# A minibinder along the strand edge of a DUF922 protein

The starting design was a 71-residue minibinder that laid its fourth strand along an exposed strand of its target, a bacterial DUF922 domain-containing protein. All structures and binding outcomes described here were computed, not measured.

Target sequence: MALLNLKFLFLFFFSVLTQENEPVISWNPSNKITWSDFKGKPIVNSDAVATTASGITFGFSITQKSNNDVVAFTTEVNAHFYPKQSWYKVERADAHILDHERLHFDITELYARKFRYRIGLLKVSNSIKKQLQKMHNDINSELAEMQDKYDSETDFSRNFTSQALWKAYIDAELKKYDKYLYVN

Starting design: MRERNRKRKRKKKKFKLYIEIGGIKIYITFKMEQDDDGDIEYLLEIIIYKGDEVIIKWIYVQIYINFYFDN

A model of the two together, with the target as the first chain:
Amino acid sequence: MALLNLKFLFLFFFSVLTQENEPVISWNPSNKITWSDFKGKPIVNSDAVATTASGITFGFSITQKSNNDVVAFTTEVNAHFYPKQSWYKVERADAHILDHERLHFDITELYARKFRYRIGLLKVSNSIKKQLQKMHNDINSELAEMQDKYDSETDFSRNFTSQALWKAYIDAELKKYDKYLYVN
Amino acid sequence: MRERNRKRKRKKKKFKLYIEIGGIKIYITFKMEQDDDGDIEYLLEIIIYKGDEVIIKWIYVQIYINFYFDN
């Protein structure tokens, strides 16, 4: 075997041993999420009209020699939307609320791009695992802060002017990091 | 901090496999761990020996973190 594909081996053991089958949607500039992608059961007692579940899926591999020197690493970063964990109340949802939820996922993608950019600055070293883990933690902390700020400043979609400004801002940030778009 | 996962259950799973063919020994460890925040980490480790000497070691990690955003 000329090359070992650790991702293929991971997927094989993952599928055989976990029986996990959680569907995901990867962020795609050509195919935006719609209400039909929100397949979760609405929480009736919640005041929320909709909930978006999204996050960054991070995979990395490390190759070590017999003396434990790291000789290579690889990474994969994806912004994922979770249809079965996302829901909406049919009677109350509209296009404006869908746009609010879409921007939540756009923000997740922005931080996936920022993460890919920062990974590109790293070099192979024996500390690569620690560096990747710290960077992953930092990215997720920053993502959480941005998502909270977005909901706070838009009053959870109720401030139309603020949401329009946020949309313009995130679109500009995504364009700034356009070369870090990842097509799976 | 915004709620990251709605259900918090600790889970751990571990699997080990040993294969020996013609003086080559292969040790495979697969682990899954879910923490109190609901974050999931998977680890695959493969160590290959020729005789008693380690030839190479591979580690693959995949981590799932998700957030919930209400409207």

Binder residues 57 to 71 ran antiparallel to the target strand, with the odd-numbered positions making the backbone hydrogen bonds. The binder's first three strands lay against the target's N-terminal helix, around Phe10, Phe13 and Phe14.

## The paired strand and its C-terminal tip

After V61I/I63V/D70L, the binder was predicted to bind more loosely than the start. Positions 61 and 63 lost their backbone bonds to target Phe60 and Phe58, and leucine could not reproduce the hydrogen bond from binder Asp70 to target Thr51. The binder shifted, with pairing disturbed at several points, so no single change could be blamed.

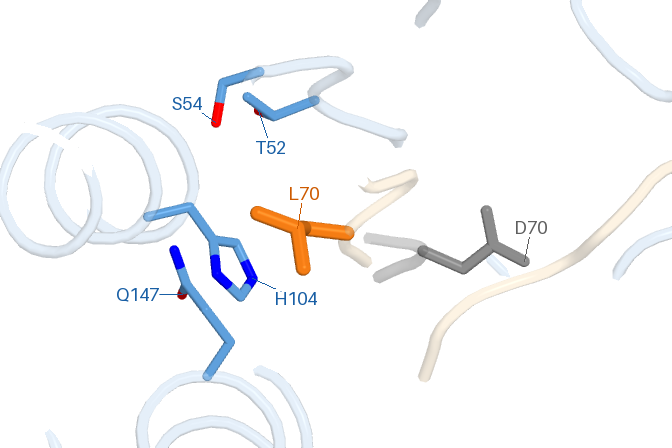
D70L near target Thr52 and His104, with the old binder overlaid on the new pose (old side chain gray, new orange, target residues blue). Here and below, any dashes link polar atoms that lie close in one sampled model; only those that persist from model to model count as bonds in the text.

The predicted effect of I65T/D70W/N71L was an increase in binding. Leu71 gave up asparagine's hydrogen bonds to target Phe156 and Ser157, but stayed paired and nestled against target Ile97, His100 and Phe156, plausible partners for a nonpolar side chain. Trp70 traded a hydrogen bond for packing against target Ile43, Thr51 and Trp87, while Thr65 kept only its backbone bond. The credit could not be divided, and all three changes passed into the current lead.

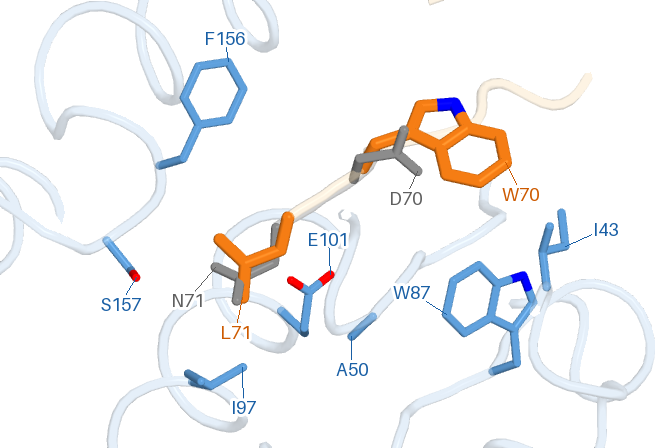
N71L and D70W among target Ile43, Trp87, Ile97 and Phe156.

## Side chains along the fourth strand

Variant W58I/V61I/F67I behaved in the model as a severely compromised binder. Binder Phe67 had rested on target Leu143 and Ala144, whereas Ile67 met target Tyr82 and Gln85. Ile58 paired with target Gln64, and Ile61 turned toward target Phe10. The strand had apparently slipped by one residue, perhaps because the lost aromatic rings had helped hold its register.

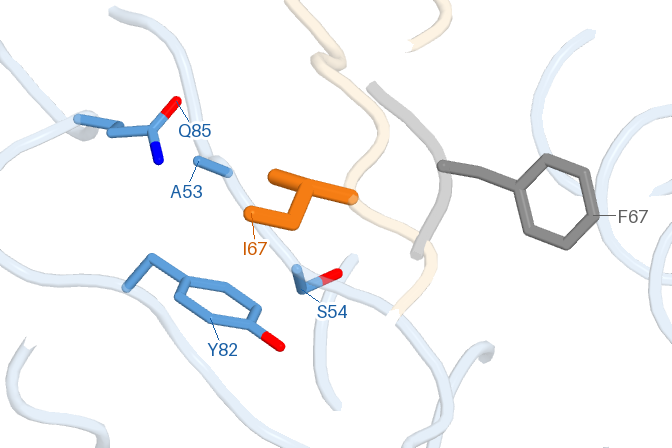
F67I beside target Tyr82 and Gln85, with the old binder overlaid on the new pose.

With Q62D/F69K, binding was expected to be far weaker than in the current lead. Binder Phe69 had paired with target Thr52 and fitted against His104 and Gln147; the flexible, charged lysine touched only target Thr51. Asp62 took over the backbone bond to target Phe60 from binder Val61, again suggesting a slipped strand.

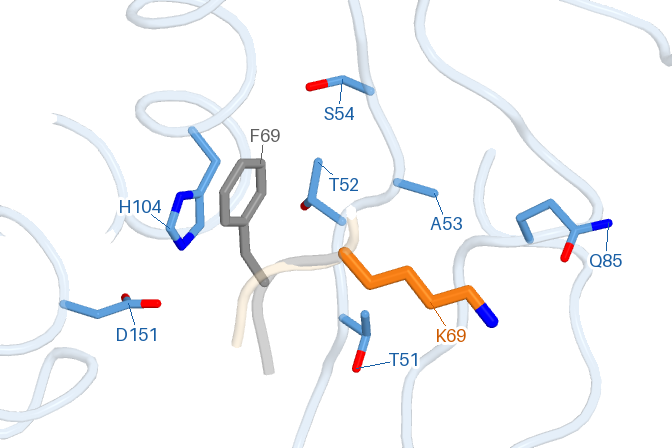
F69K with target Thr51, Thr52 and His104.

For I55R/F67S, the computed result was a decrease in binding. Position 55 had made no lasting contact, and arginine there only grazed the target. Ser67 left target Leu143 and Ala144 for His104 and Asp151 as the binder took up a different pose. A small hydroxyl side chain probably could not replace the ring's nonpolar surface.

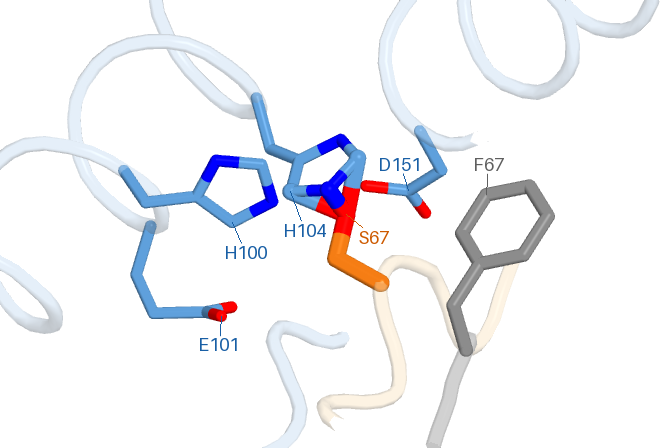
F67S near target His104 and Asp151, with the old binder overlaid on the new pose.

Variant V61I/F69K was modelled as a much poorer binder. Lys69 lost the pairing with target Thr52 and lay against Thr51, Ala53 and Gln85, the surface that binder Tyr68 had occupied at the start. Ile61 came unpaired from target Phe60. A displaced binder in both F69K designs cast suspicion on the lysine, although neither isolated it.

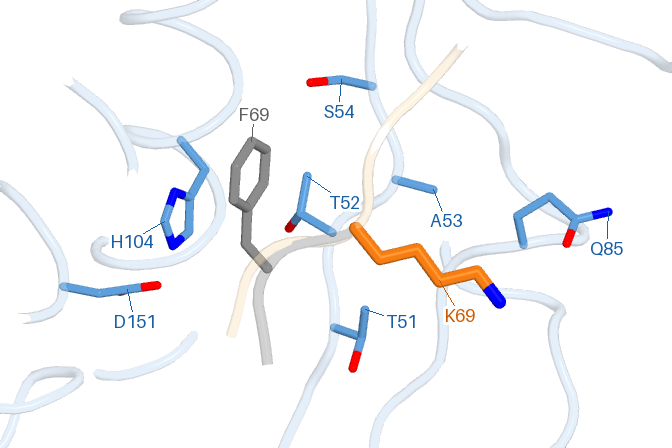
F69K with target Thr51, Ala53, Gln85 and His104.

## The sheet against the N-terminal helix

After F30Q alone, the binder was predicted to hold more loosely. Binder Phe30 had leaned on target Leu17. Glutamine kept that contact, touched target Phe13 and hydrogen-bonded to its backbone. The added contacts presumably did not repay the cost of placing a polar amide against an oily helix face.

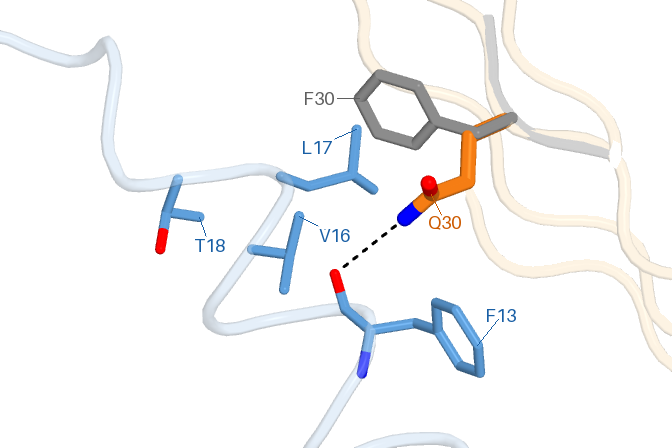
F30Q against target Phe13, Val16, Leu17 and Thr18.

## The strand and its flanking helices

The computed effect of K13R/T65N/F69D was a large drop in binding. Arg13 preserved the salt bridge to target Glu20, but Asn65 exchanged its backbone bond with target Ile56 for a hydrogen bond to His136. Asp69 scarcely reached the target, abandoning the ring's contacts with His104 and Gln147. Negative charge seemed no more suitable there than positive charge.

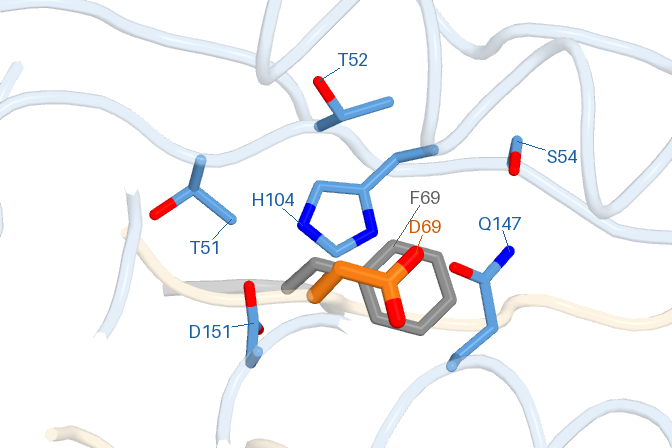
F69D near target Thr52, His104, Gln147 and Asp151.

Variant Y60W/T65Y/F67H emerged as a far weaker predicted binder. Binder Trp60 still met target Phe10 and Phe60 but lost Phe14 and Ser61. Tyr65 and His67 lost their backbone bonds to target Ile56 and Ser54 and merely brushed the surface. Bulk at 65, a more polar ring at 67, or both may have lifted this stretch away.

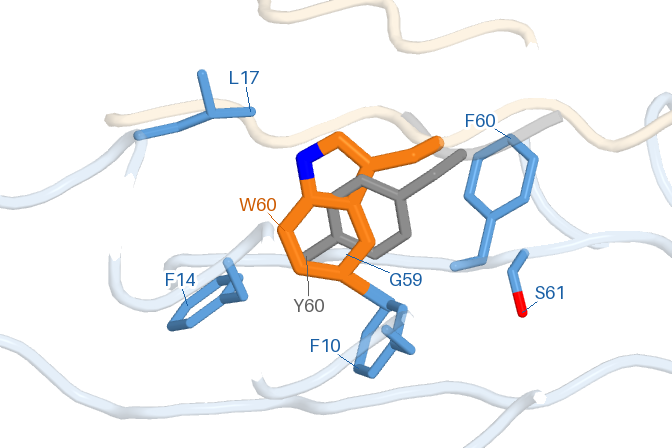
Y60W among target Phe10, Phe14, Phe60 and Ser61.

After K57Q/L71Y, much looser binding was expected. Gln57 stayed paired and added a hydrogen bond to target Asn68. Tyr71, however, lost leucine's pairing with target Val49 and Ala50 and its packing against Ile97, and its backbone found other partners as the binder moved. Tyrosine was perhaps too large for the site.

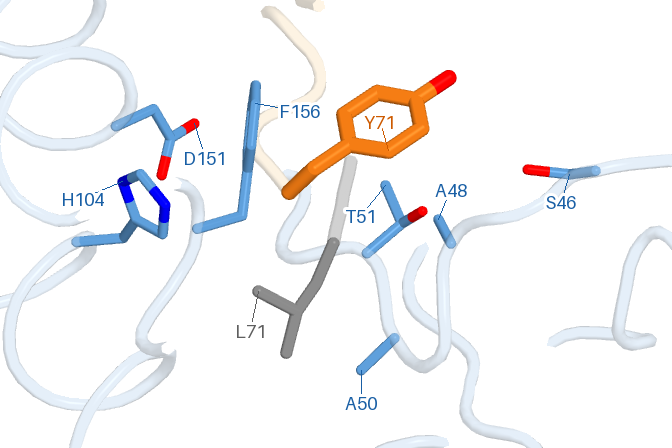
L71Y near target Ala48, His104, Asp151 and Phe156.

For I28R/I46Y/V61F, the prediction was a steep decrease in binding. Arg28 lost isoleucine's contact with target Phe13, while Tyr46 met target Phe10 instead of Leu6. Phe61 retained both pairing and packing with target Phe60. A charge facing the hydrophobic helix was a plausible cause, though crowding by either new ring could not be excluded.

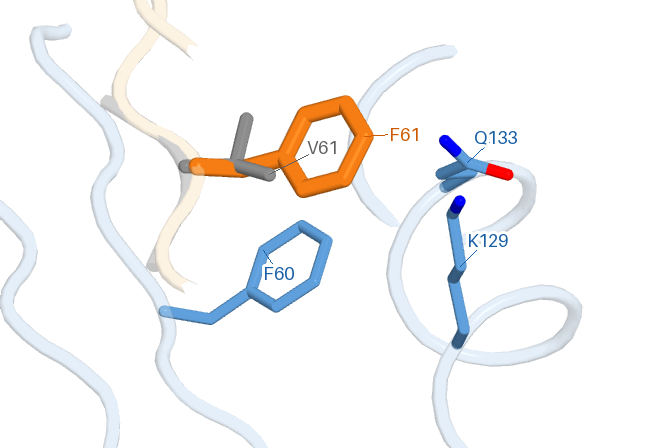
V61F beside target Phe60, Lys129 and Gln133.

Variant Q62Y/F67R was computed to be a badly weakened binder. Tyr62 kept glutamine's contacts and added target Phe10. Arg67 lost the backbone bond to target Ser54 and left Leu143 and Ala144 for Tyr82. As with the other replacements of binder Phe67, poor coverage of that nonpolar patch offered a likely explanation.

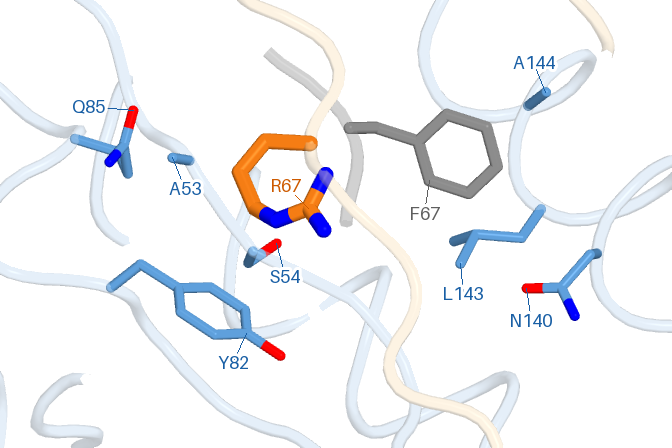
F67R with target Ser54, Tyr82, Leu143 and Ala144.

## The margins of the paired strand

After Y64E/W70D, the binder was predicted to bind more tightly, and this design became the current lead. Glu64 still touched target Thr57 but lacked tyrosine's hydrogen bond to Asn21. Asp70, the starting residue, regained its hydrogen bond to target Thr51 and its contact with Ala48. That polar fit may have been worth more than tryptophan's broad packing, but the two changes were not tested separately.

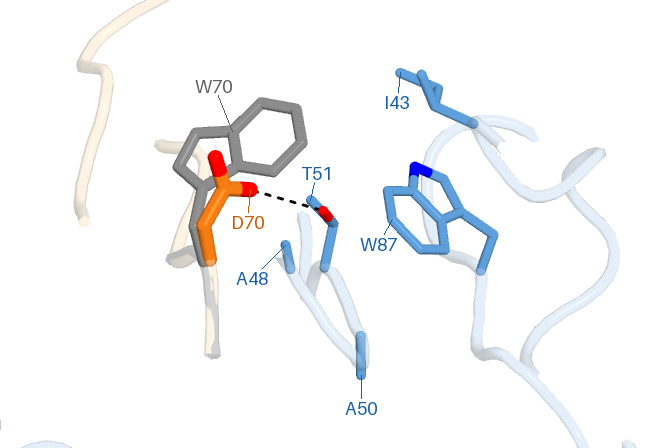
W70D among target Ile43, Ala48, Thr51 and Trp87.

The modelled effect of I59T/E64G on binding was negligible, and the current lead stood. Thr59 maintained the backbone bond to target Ile62, while Gly64 all but lost contact with target Thr57. Neither side chain appeared to bear much of the load.

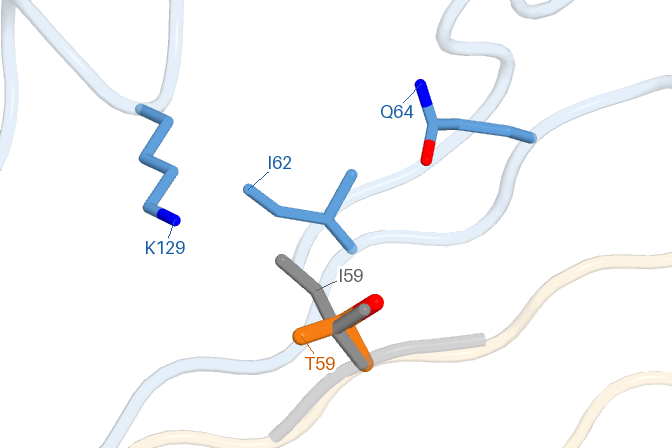
I59T near target Ile62, Gln64 and Lys129.

Variant V61I/F69Y/D70E roughly matched the current lead in predicted binding and was not retained. Ile61 stayed paired with target Phe60, suggesting that isoleucine had not by itself caused the earlier losses. Tyr69 preserved the aromatic contacts with target His104 and Gln147. Glu70 lost the hydrogen bond to target Thr51, and binder Phe67 drew away from target Leu143 and Ala144; the contacts did not explain why this cost so little.

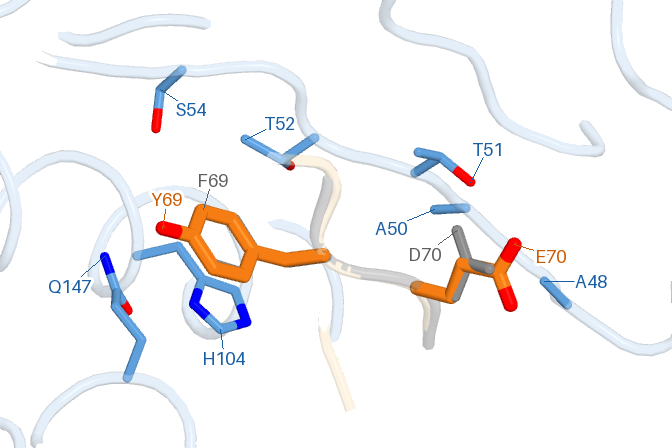
F69Y and D70E with target Ala48, Thr51, His104 and Gln147.

After L17I/I59F/N66D, the binder was expected to bind about as before, so the current lead remained. Ile17 touched target Phe13 as leucine had. Phe59 added packing against target Ile62 and Lys129, while Asp66 stayed on target Tyr82 but lost the hydrogen bond to Gln85. These differences were either minor or offset one another.

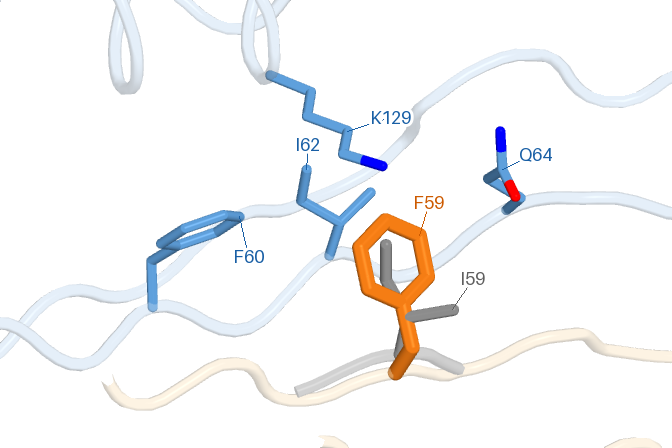
I59F beside target Phe60, Ile62 and Lys129.

## Where the strand meets the N-terminal helix

The predicted result of Y60F was an increase in binding, and the change was kept. Binder Tyr60 had contacted target Phe10 and Phe14 on the helix and Gly59, Phe60 and Ser61 on the strand. Without its hydroxyl, the ring engaged more of the helix, adding target Lys7 and Leu11 while retaining Phe10, Phe14 and Ser61. This lone change probably helped by removing a polar group from largely hydrophobic surroundings.

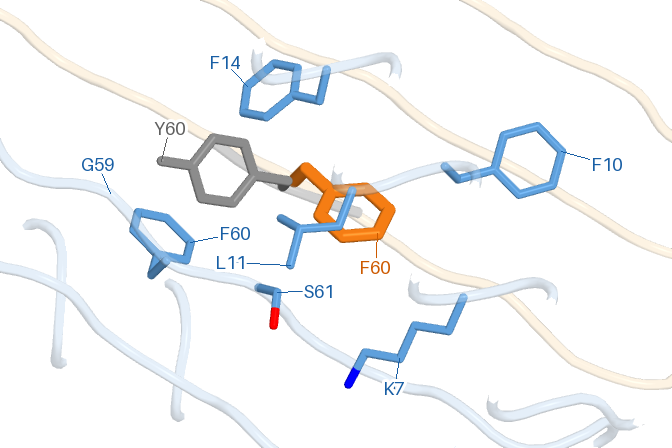
Y60F among target Lys7, Phe10, Leu11 and Phe14.

## The whole interface

The best design overall differed from the start by Y60F/Y64E/I65T/N71L. It was predicted to bind far better, and its interface was modelled with confidence.

Final design: MRERNRKRKRKKKKFKLYIEIGGIKIYITFKMEQDDDGDIEYLLEIIIYKGDEVIIKWIFVQIETNFYFDL

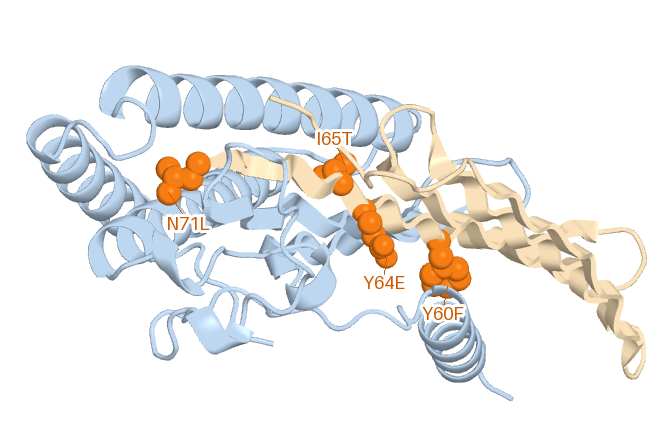
The final complex, with the target pale blue, the binder pale orange and side chains that differ from the start as orange spheres.

The predictions favored a binder strand paired in unbroken register from position 57 to 71. Its apparent anchors were phenylalanine at 67, facing target Leu143 and Ala144; phenylalanine or tyrosine at 69, against target His104 and Gln147; and leucine at 71, beside target Ile97 and Phe156. These preferences were inferred from designs with several changes.

Against the target's N-terminal helix, the predictions favored nonpolar cover. Single changes supported phenylalanine at binder positions 30 and 60, and binder Ile28 and Trp58 lay on the same helix. Binder positions 59, 64 and 66 tolerated variety, while valine or isoleucine served at 61, threonine at 65 and an acidic residue at 70.

Weaker predicted binding accompanied a charge at binder position 28, 67 or 69, a polar amide at 30, a smaller or more polar residue at 67, and tyrosine at 65 or 71. New contacts elsewhere never made up for a strand that had slipped or come partly unpaired.